# Nanobody replacements against hypoxanthine phosphoribosyltransferase

The target is hypoxanthine phosphoribosyltransferase: MQDVFSNVEKTLLTEAQIKIRIAEMARQITEDYKDKNLLMVGVLKGSVVFMTDLMRALDINCKIDFMAVSSYGKGTKSSGNLNIQMDLRKDVMGYDVLIAEDILDSGCTLSKVKELIMTRKPASLKIAAFLDKPSRRTVDIKIDYTGFEIPDEFVVGYGLDFDEDYRNLPFIGVLKPEAYEST

The starting nanobody, numbered sequentially along its chain: AVQLQASGGGFVQPGGSLRLSCAASGFTGGKFNGGWFRQAPGKEREFVSYIFYTGGDTYYEDSVKGRFTISRDNSKNTVYLQMNSLRAEDTATYYCAARDIGNPKTYGKLYWGQGTQVTVSS

Modelled complex:
Amino acid sequence: MQDVFSNVEKTLLTEAQIKIRIAEMARQITEDYKDKNLLMVGVLKGSVVFMTDLMRALDINCKIDFMAVSSYGKGTKSSGNLNIQMDLRKDVMGYDVLIAEDILDSGCTLSKVKELIMTRKPASLKIAAFLDKPSRRTVDIKIDYTGFEIPDEFVVGYGLDFDEDYRNLPFIGVLKPEAYEST
Amino acid sequence: AVQLQASGGGFVQPGGSLRLSCAASGFTGGKFNGGWFRQAPGKEREFVSYIFYTGGDTYYEDSVKGRFTISRDNSKNTVYLQMNSLRAEDTATYYCAARDIGNPKTYGKLYWGQGTQVTVSS
Repeated sequence: MQDVFSNVEKTLLTEAQIKIRIAEMARQITEDYKDKNLLMVGVLKGSVVFMTDLMRALDINCKIDFMAVSSYGKGTKSSGNLNIQMDLRKDVMGYDVLIAEDILDSGCTLSKVKELIMTRKPASLKIAAFLDKPSRRTVDIKIDYTGFEIPDEFVVGYGLDFDEDYRNLPFIGVLKPEAYEST
Repeated sequence: AVQLQASGGGFVQPGGSLRLSCAASGFTGGKFNGGWFRQAPGKEREFVSYIFYTGGDTYYEDSVKGRFTISRDNSKNTVYLQMNSLRAEDTATYYCAARDIGNPKTYGKLYWGQGTQVTVSS
């Protein structure tokens, strides 16, 4: 297990940088939602660290909920469908919903989640992404609050994983190519 | 175009002081959060200090708390870092960095200035 962490080539974003950015985002969100009914929705599992740190930095009341989704099966058909493994417990009708996402690269899954939540008639729906990797984007999706724009590198930490490892790193690190290309 | 001009670096003996300045231009409505990072040779760039435009909240890396003070003059669009009780380990290139808080389209982007060298040696 400790040998797994040796695969981290460098730190892209330090714990201190992340803490400051969360505070900046929280200040903006506090101002934007002060007269609204905020419900933060985290998409499990990667967003859990980002969403909870952001929530705890807000100066307004907010409610939270979670969902877990996956693609069906293999092949091209499953890439267009959303399998809900755990749905929201709260009725979102009338809430000002803010989706918290750990990383937005292709945007395909998040686009489907956004469409699904819109059918449930929230008062508004916006997206806060901790990391944005626009070089990998394949759909047209708007991010309303962006933590960091990052280069096309394989990142882990702060909730982001490779094969469930690295989630507990307090920073964003870049994996060595041999850690993910040969597996 | 956003520009950040850092100055005030130099050579100083341990226990000495320096004041860094970062003059900013091109931010939307003159509104930016800004601060300082540093990088010693062979090491990763590390956070030093940051100050918010609204309310003036300040943040410091633990190793500089009590020795460094960040401040700003919004009429001059300038951020300052007063560095006191300097130590050899404070030797680094110091970079000014800022985020445009007046333009949602650049919300995630951190702008960087040129580095200014601080050398602390006896």

Every structure and binding outcome here is predicted by computation, and none is measured.

## Y to W at position 53

Q: What does Y to W at position 53, in the binder's CDR2, do?

A: Predicted binding is essentially unchanged. Neither version has a reliable placement on the target, so there are no contacts to compare. The starting sequence remains the working design.

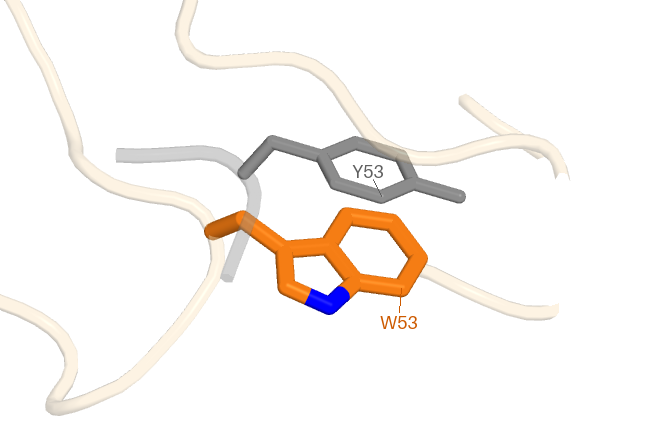
Y to W at position 53, with the old side chain gray and the new one orange; target residues, blue in close-ups, are too distant to appear here. In every panel, a dashed line is a polar contact in that particular model; the text counts only contacts that most of the models share.

## F to L at position 52

Q: How does F to L at position 52, also in CDR2, fare?

A: It reduces predicted binding and is dropped. With both poses uncertain, contacts cannot say why.

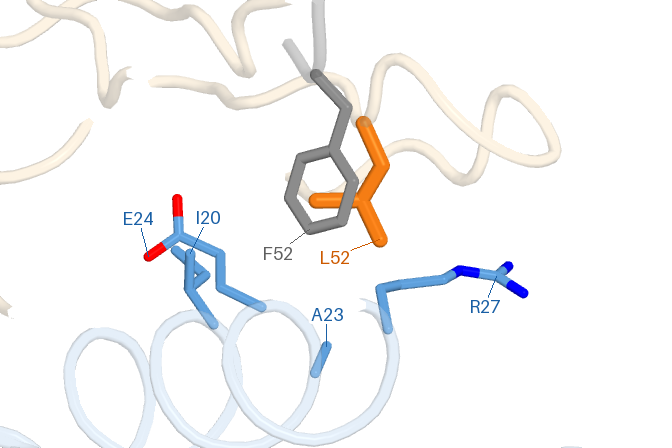
F to L at position 52, beside target I20, A23, E24 and R27.

## F to L at position 52, T to I at 54, T to A at 58, G to A at 102

Q: What if CDR2 takes F to L at position 52, T to I at 54 and T to A at 58, while CDR3 takes G to A at 102?

A: Predicted binding is improved, and this mutant becomes the working design. A credible pose emerges, with binder L52 against target E24 and R27, and binder I54 against target R27 and E31. Those charged helix residues have hydrocarbon stems that plausibly suit aliphatic partners. Neither new alanine keeps a contact. No single replacement can take the credit, and L52 alone was unfavorable.

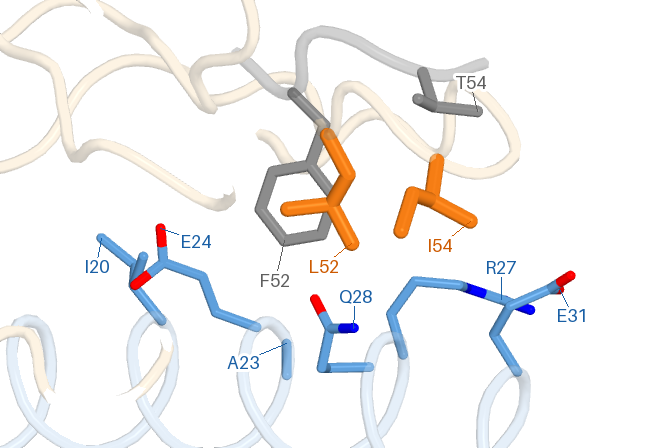
F to L at position 52 and T to I at 54, with target residues including E24, R27 and E31.

## N to T at position 33

Q: What follows from N to T at position 33, in CDR1?

A: Predicted binding is sharply reduced, so N33 stays. Binder N33 rests against target E24 and hydrogen-bonds to it, whereas the mutant cannot be placed reliably. Threonine's shorter, branched side chain may fail to reach the carboxylate.

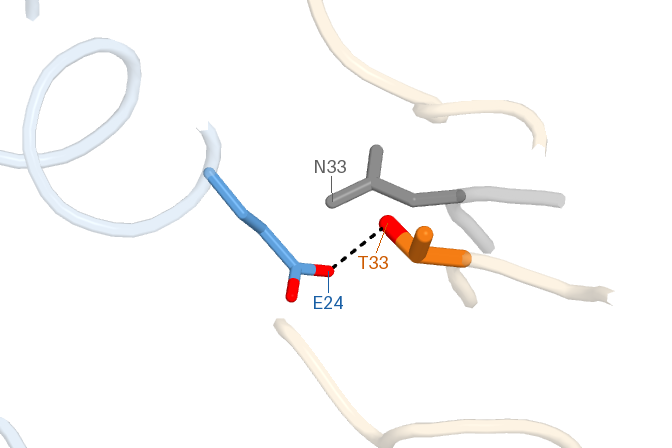
N to T at position 33, next to target E24.

## K to R at position 31, I to V at 54, A to T at 58, A to G at 102

Q: How do K to R at position 31, I to V at 54, A to T at 58 and A to G at 102, spanning all three CDRs, work together?

A: They greatly reduce predicted binding, and none is kept. The pose becomes uncertain. Of the four original binder residues, only I54 holds steady contacts, with target R27 and E31. The smaller valine might weaken these, but its effect is not isolated.

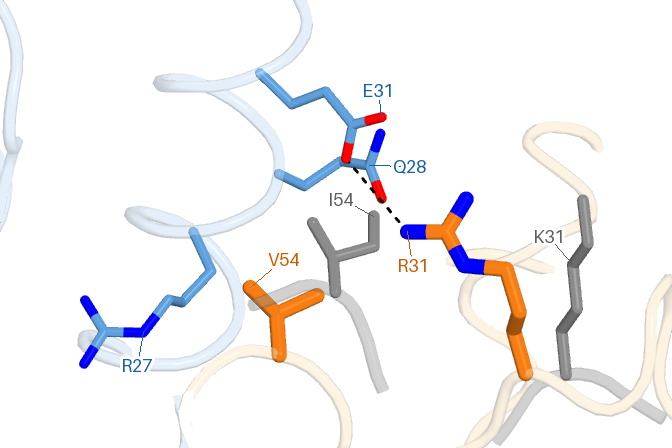
I to V at position 54 and K to R at 31, with target R27, Q28 and E31.

## L to Y at position 52

Q: What is the effect of L to Y at position 52?

A: Predicted binding is much reduced, and leucine remains. Binder L52 lies against target E24 and R27, while tyrosine leaves no dependable pose. Its rigid ring may be too bulky so near the helix.

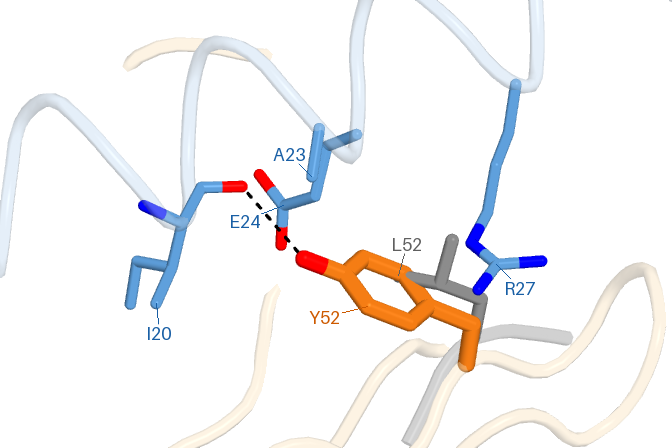
L to Y at position 52, facing target I20, A23, E24 and R27.

## N to K at position 33

Q: What about N to K at position 33?

A: This replacement strongly reduces predicted binding and is discarded. Lysine might seem a natural partner for target E24, yet the pose that held the N33 hydrogen bond is no longer reliably found. Taken with the threonine mutant, this suggests that the amide's length and geometry matter.

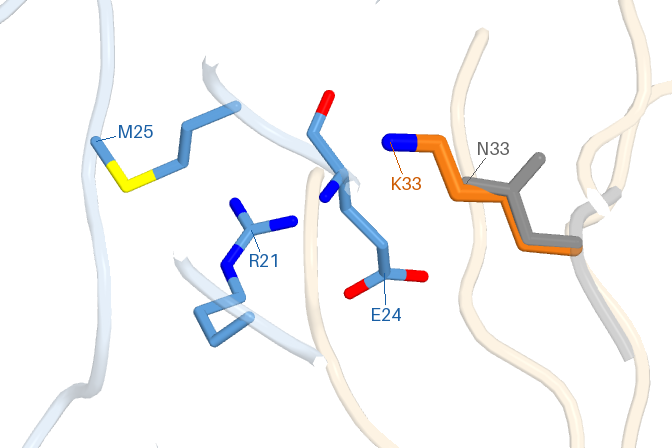
N to K at position 33, laid onto the working design's pose near target R21, E24 and M25.

## D to P at position 57

Q: How does the binder respond to D to P at position 57, in CDR2?

A: Predicted binding is about the same, and D57 stays. Proline gives up the salt bridge to target R27 and makes no lasting contact, while binder Y107 gains one with target R21. Either the bridge is dispensable or the new contact may offset its loss.

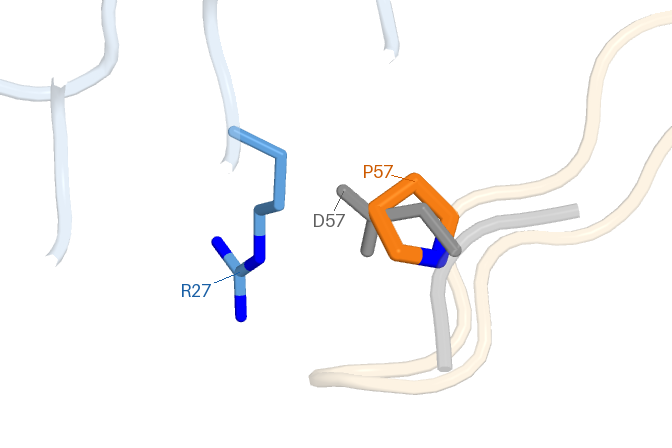
D to P at position 57, alongside target R27.

## Y to W at position 53

Q: What does Y to W at position 53 do in the current working design?

A: Here it improves predicted binding, and W53 is carried forward. Neither ring touches the target consistently, so contacts do not explain the gain. An effect on the shape of CDR2, between binder L52 and I54, is one possibility.

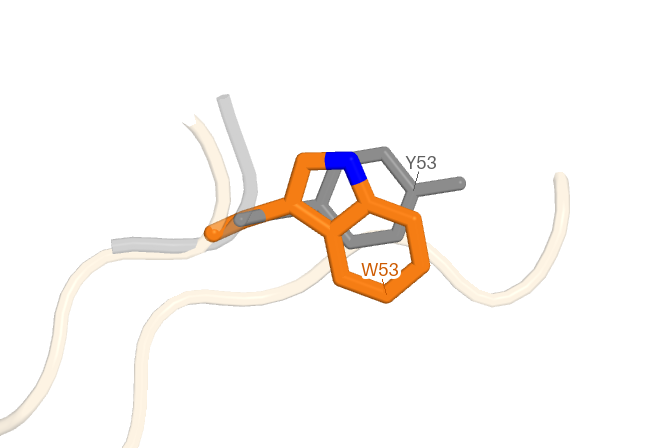
Y to W at position 53, with no target residue near enough to draw.

## Y to F at position 59, R to H at 99, I to L at 101, Y to F at 107

Q: What happens when Y to F at position 59, in CDR2, joins R to H at 99, I to L at 101 and Y to F at 107, in CDR3?

A: Predicted binding is heavily reduced, and the set is dropped. Beforehand, binder Y59 touches target A23, binder I101 grazes target Q28, and binder Y107 lies on target Y145 and T146. Binder R99 forms a salt bridge with target E24, despite the like-charged target R21 nearby. The mutant has no trustworthy pose. Histidine, shorter and mostly neutral, would probably lose that bridge, though any of the four replacements could contribute.

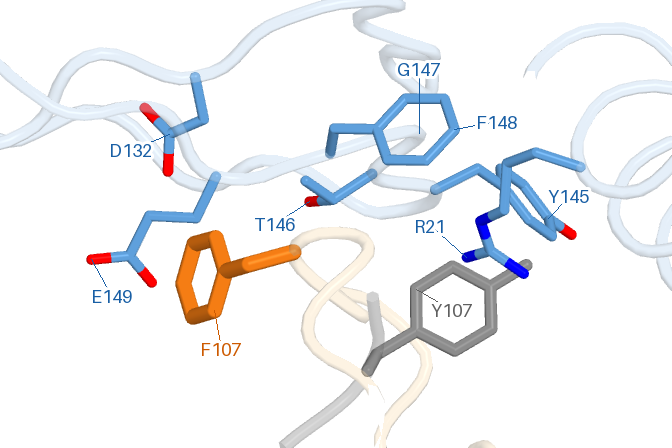
Y to F at position 107, laid onto the working design's pose among target residues including Y145, T146, F148 and E149.

## L to R at position 52

Q: Where does L to R at position 52 lead?

A: To greatly reduced predicted binding, so L52 is retained. Leucine now sits against target A23 and E24, and with arginine the placement becomes doubtful. As with tyrosine, size may be the problem, perhaps compounded by repulsion from target R27.

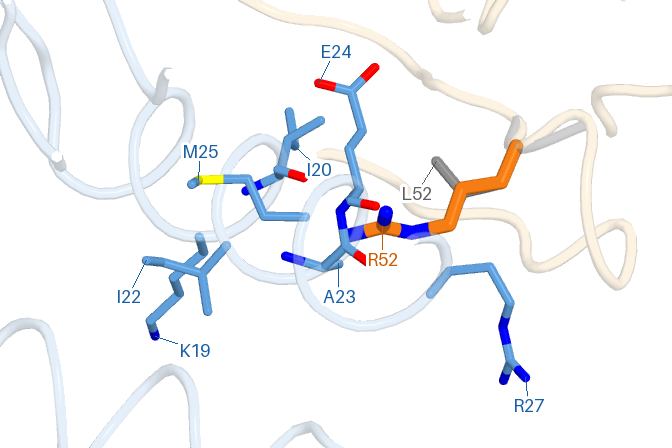
L to R at position 52, laid onto the working design's pose near target I20, A23, E24 and R27.

## P to S at position 104

Q: What comes of P to S at position 104, in CDR3?

A: Predicted binding is greatly improved, giving a new working design. Proline has no stable contact, but serine meets target Q28 and the pose shifts. Binder K105 also reaches Q28, and binder N103 gains a backbone hydrogen bond to target R21. In exchange, binder R99 and Y107 stop resting on target R21 and Y145, respectively, and binder D57 nears the like-charged target D59. Removing proline's constraint may let the loop settle along the helix.

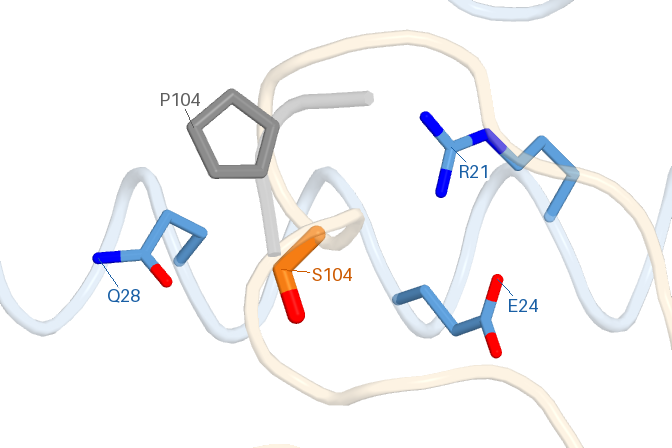
P to S at position 104, with the old binder laid onto the new pose by target R21, E24 and Q28.

## I to M at position 54

Q: How does I to M at position 54 compare?

A: It leaves predicted binding practically unchanged, and I54 stays. Both side chains lie against target R27 and E31, suggesting that another sizeable nonpolar residue can do this job.

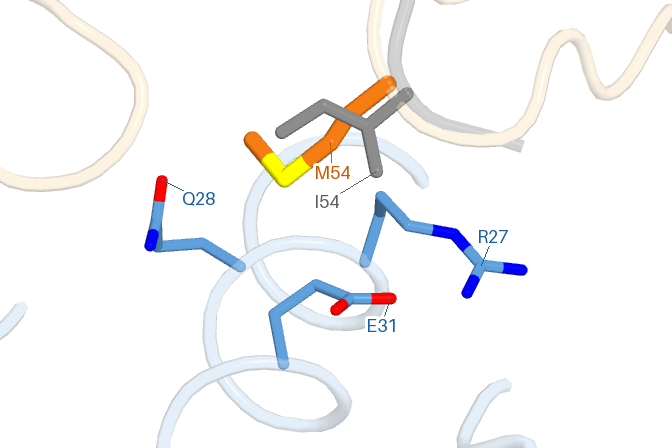
I to M at position 54, with target R27, Q28 and E31.

## I to Q at position 54

Q: And I to Q at position 54?

A: Predicted binding is steeply reduced, and glutamine is not adopted. It keeps the contact with target R27 but loses E31. Binder N103 also loses its hydrogen bond to target R21, while binder K105 and Y107 part from target Q28 and E149, respectively. Glutamine is close to methionine in size, so polarity is the likelier cause.

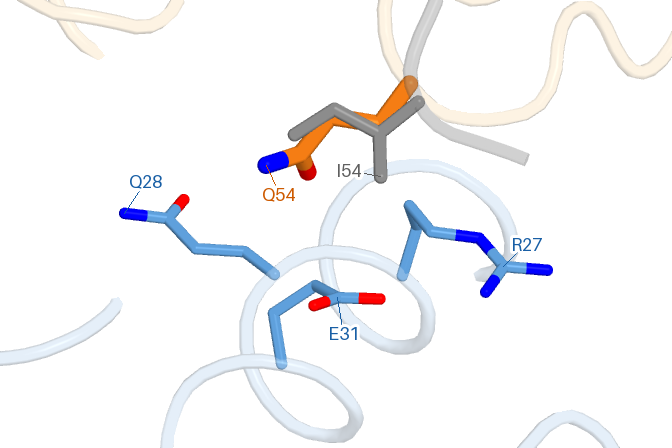
I to Q at position 54, with target R27, Q28 and E31.

## L to I at position 52, D to K at 57, S to G at 104, T to D at 106

Q: What results from L to I at position 52 and D to K at 57, in CDR2, plus S to G at 104 and T to D at 106, in CDR3?

A: The combination reduces predicted binding by a wide margin and is set aside. Binder I52 keeps leucine's contacts with target A23, E24 and R27. The other three positions disengage: 57 from its salt bridge with target R27, 104 from target Q28, and 106 from a faint touch on target R21 and T146. As the pose moves, binder R99 regains target R21, but binder N103 loses its bond there, and binder K105 loses target Q28 and a salt bridge to target D32. A loosened CDR3 may explain the result, though no one replacement can be blamed.

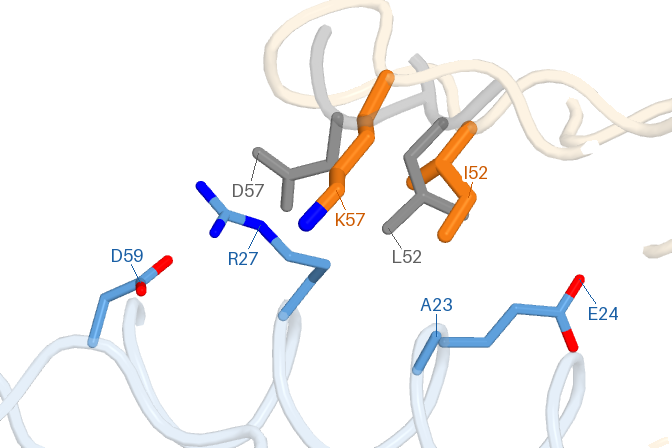
L to I at position 52 and D to K at 57, with target A23, E24, R27 and D59.

## I to P at position 54

Q: What does I to P at position 54 bring?

A: Predicted binding is severely reduced, so isoleucine remains. Where I54 covers target R27 and E31, proline only brushes R27. Binder W53 gains a backbone hydrogen bond to R27, and binder D57 moves clear of target D59. However, binder N103 and S104 lose their links to target R21 and Q28. Proline probably offers too little reach and may distort CDR2.

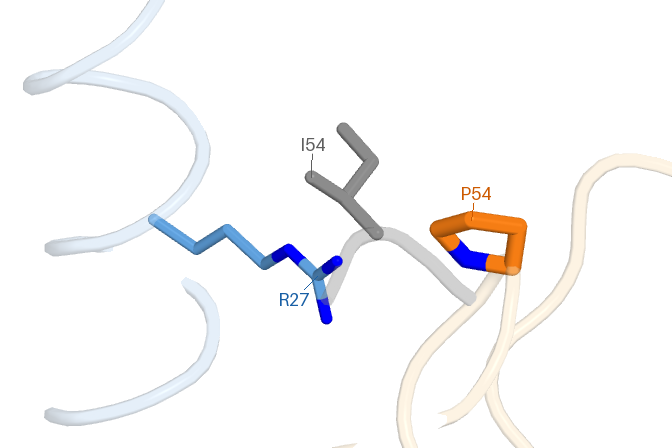
I to P at position 54, with the old binder laid onto the new pose beside target R27.

## The resulting design and what the target wants

The best design overall: AVQLQASGGGFVQPGGSLRLSCAASGFTGGKFNGGWFRQAPGKEREFVSYILWIGGDAYYEDSVKGRFTISRDNSKNTVYLQMNSLRAEDTATYYCAARDIANSKTYGKLYWGQGTQVTVSS

It carries F to L at position 52, Y to W at 53, T to I at 54, T to A at 58, G to A at 102 and P to S at 104. Predicted binding is greatly improved over the start, and the interface is modelled with confidence.

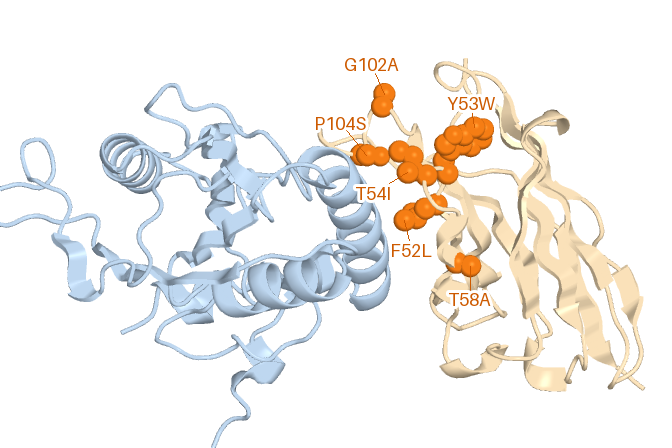
The whole final complex, with the target pale blue, the binder pale orange and side chains that differ from the start as orange spheres.

The predictions favor a binder that follows the target helix from A16 to D32. Target E24 is central, taking hydrogen bonds from binder N33 and Y50 and a salt bridge from binder R99. Binder F47 covers target A16 and I20, and binder Y59 covers target A23. In CDR3, K105 pairs with target D32 and bonds backbone to backbone with target T146, while the aromatic Y107 lies on the target loop at T146, F148 and E149.

Among the binder residues tested, the predictions favor asparagine at 33, leucine at 52 once its companion replacements are present, tryptophan at 53, a sizeable nonpolar side chain at 54 and serine over proline at 104. They disfavor threonine or lysine at 33, bulky tyrosine or arginine at 52, and glutamine or proline at 54.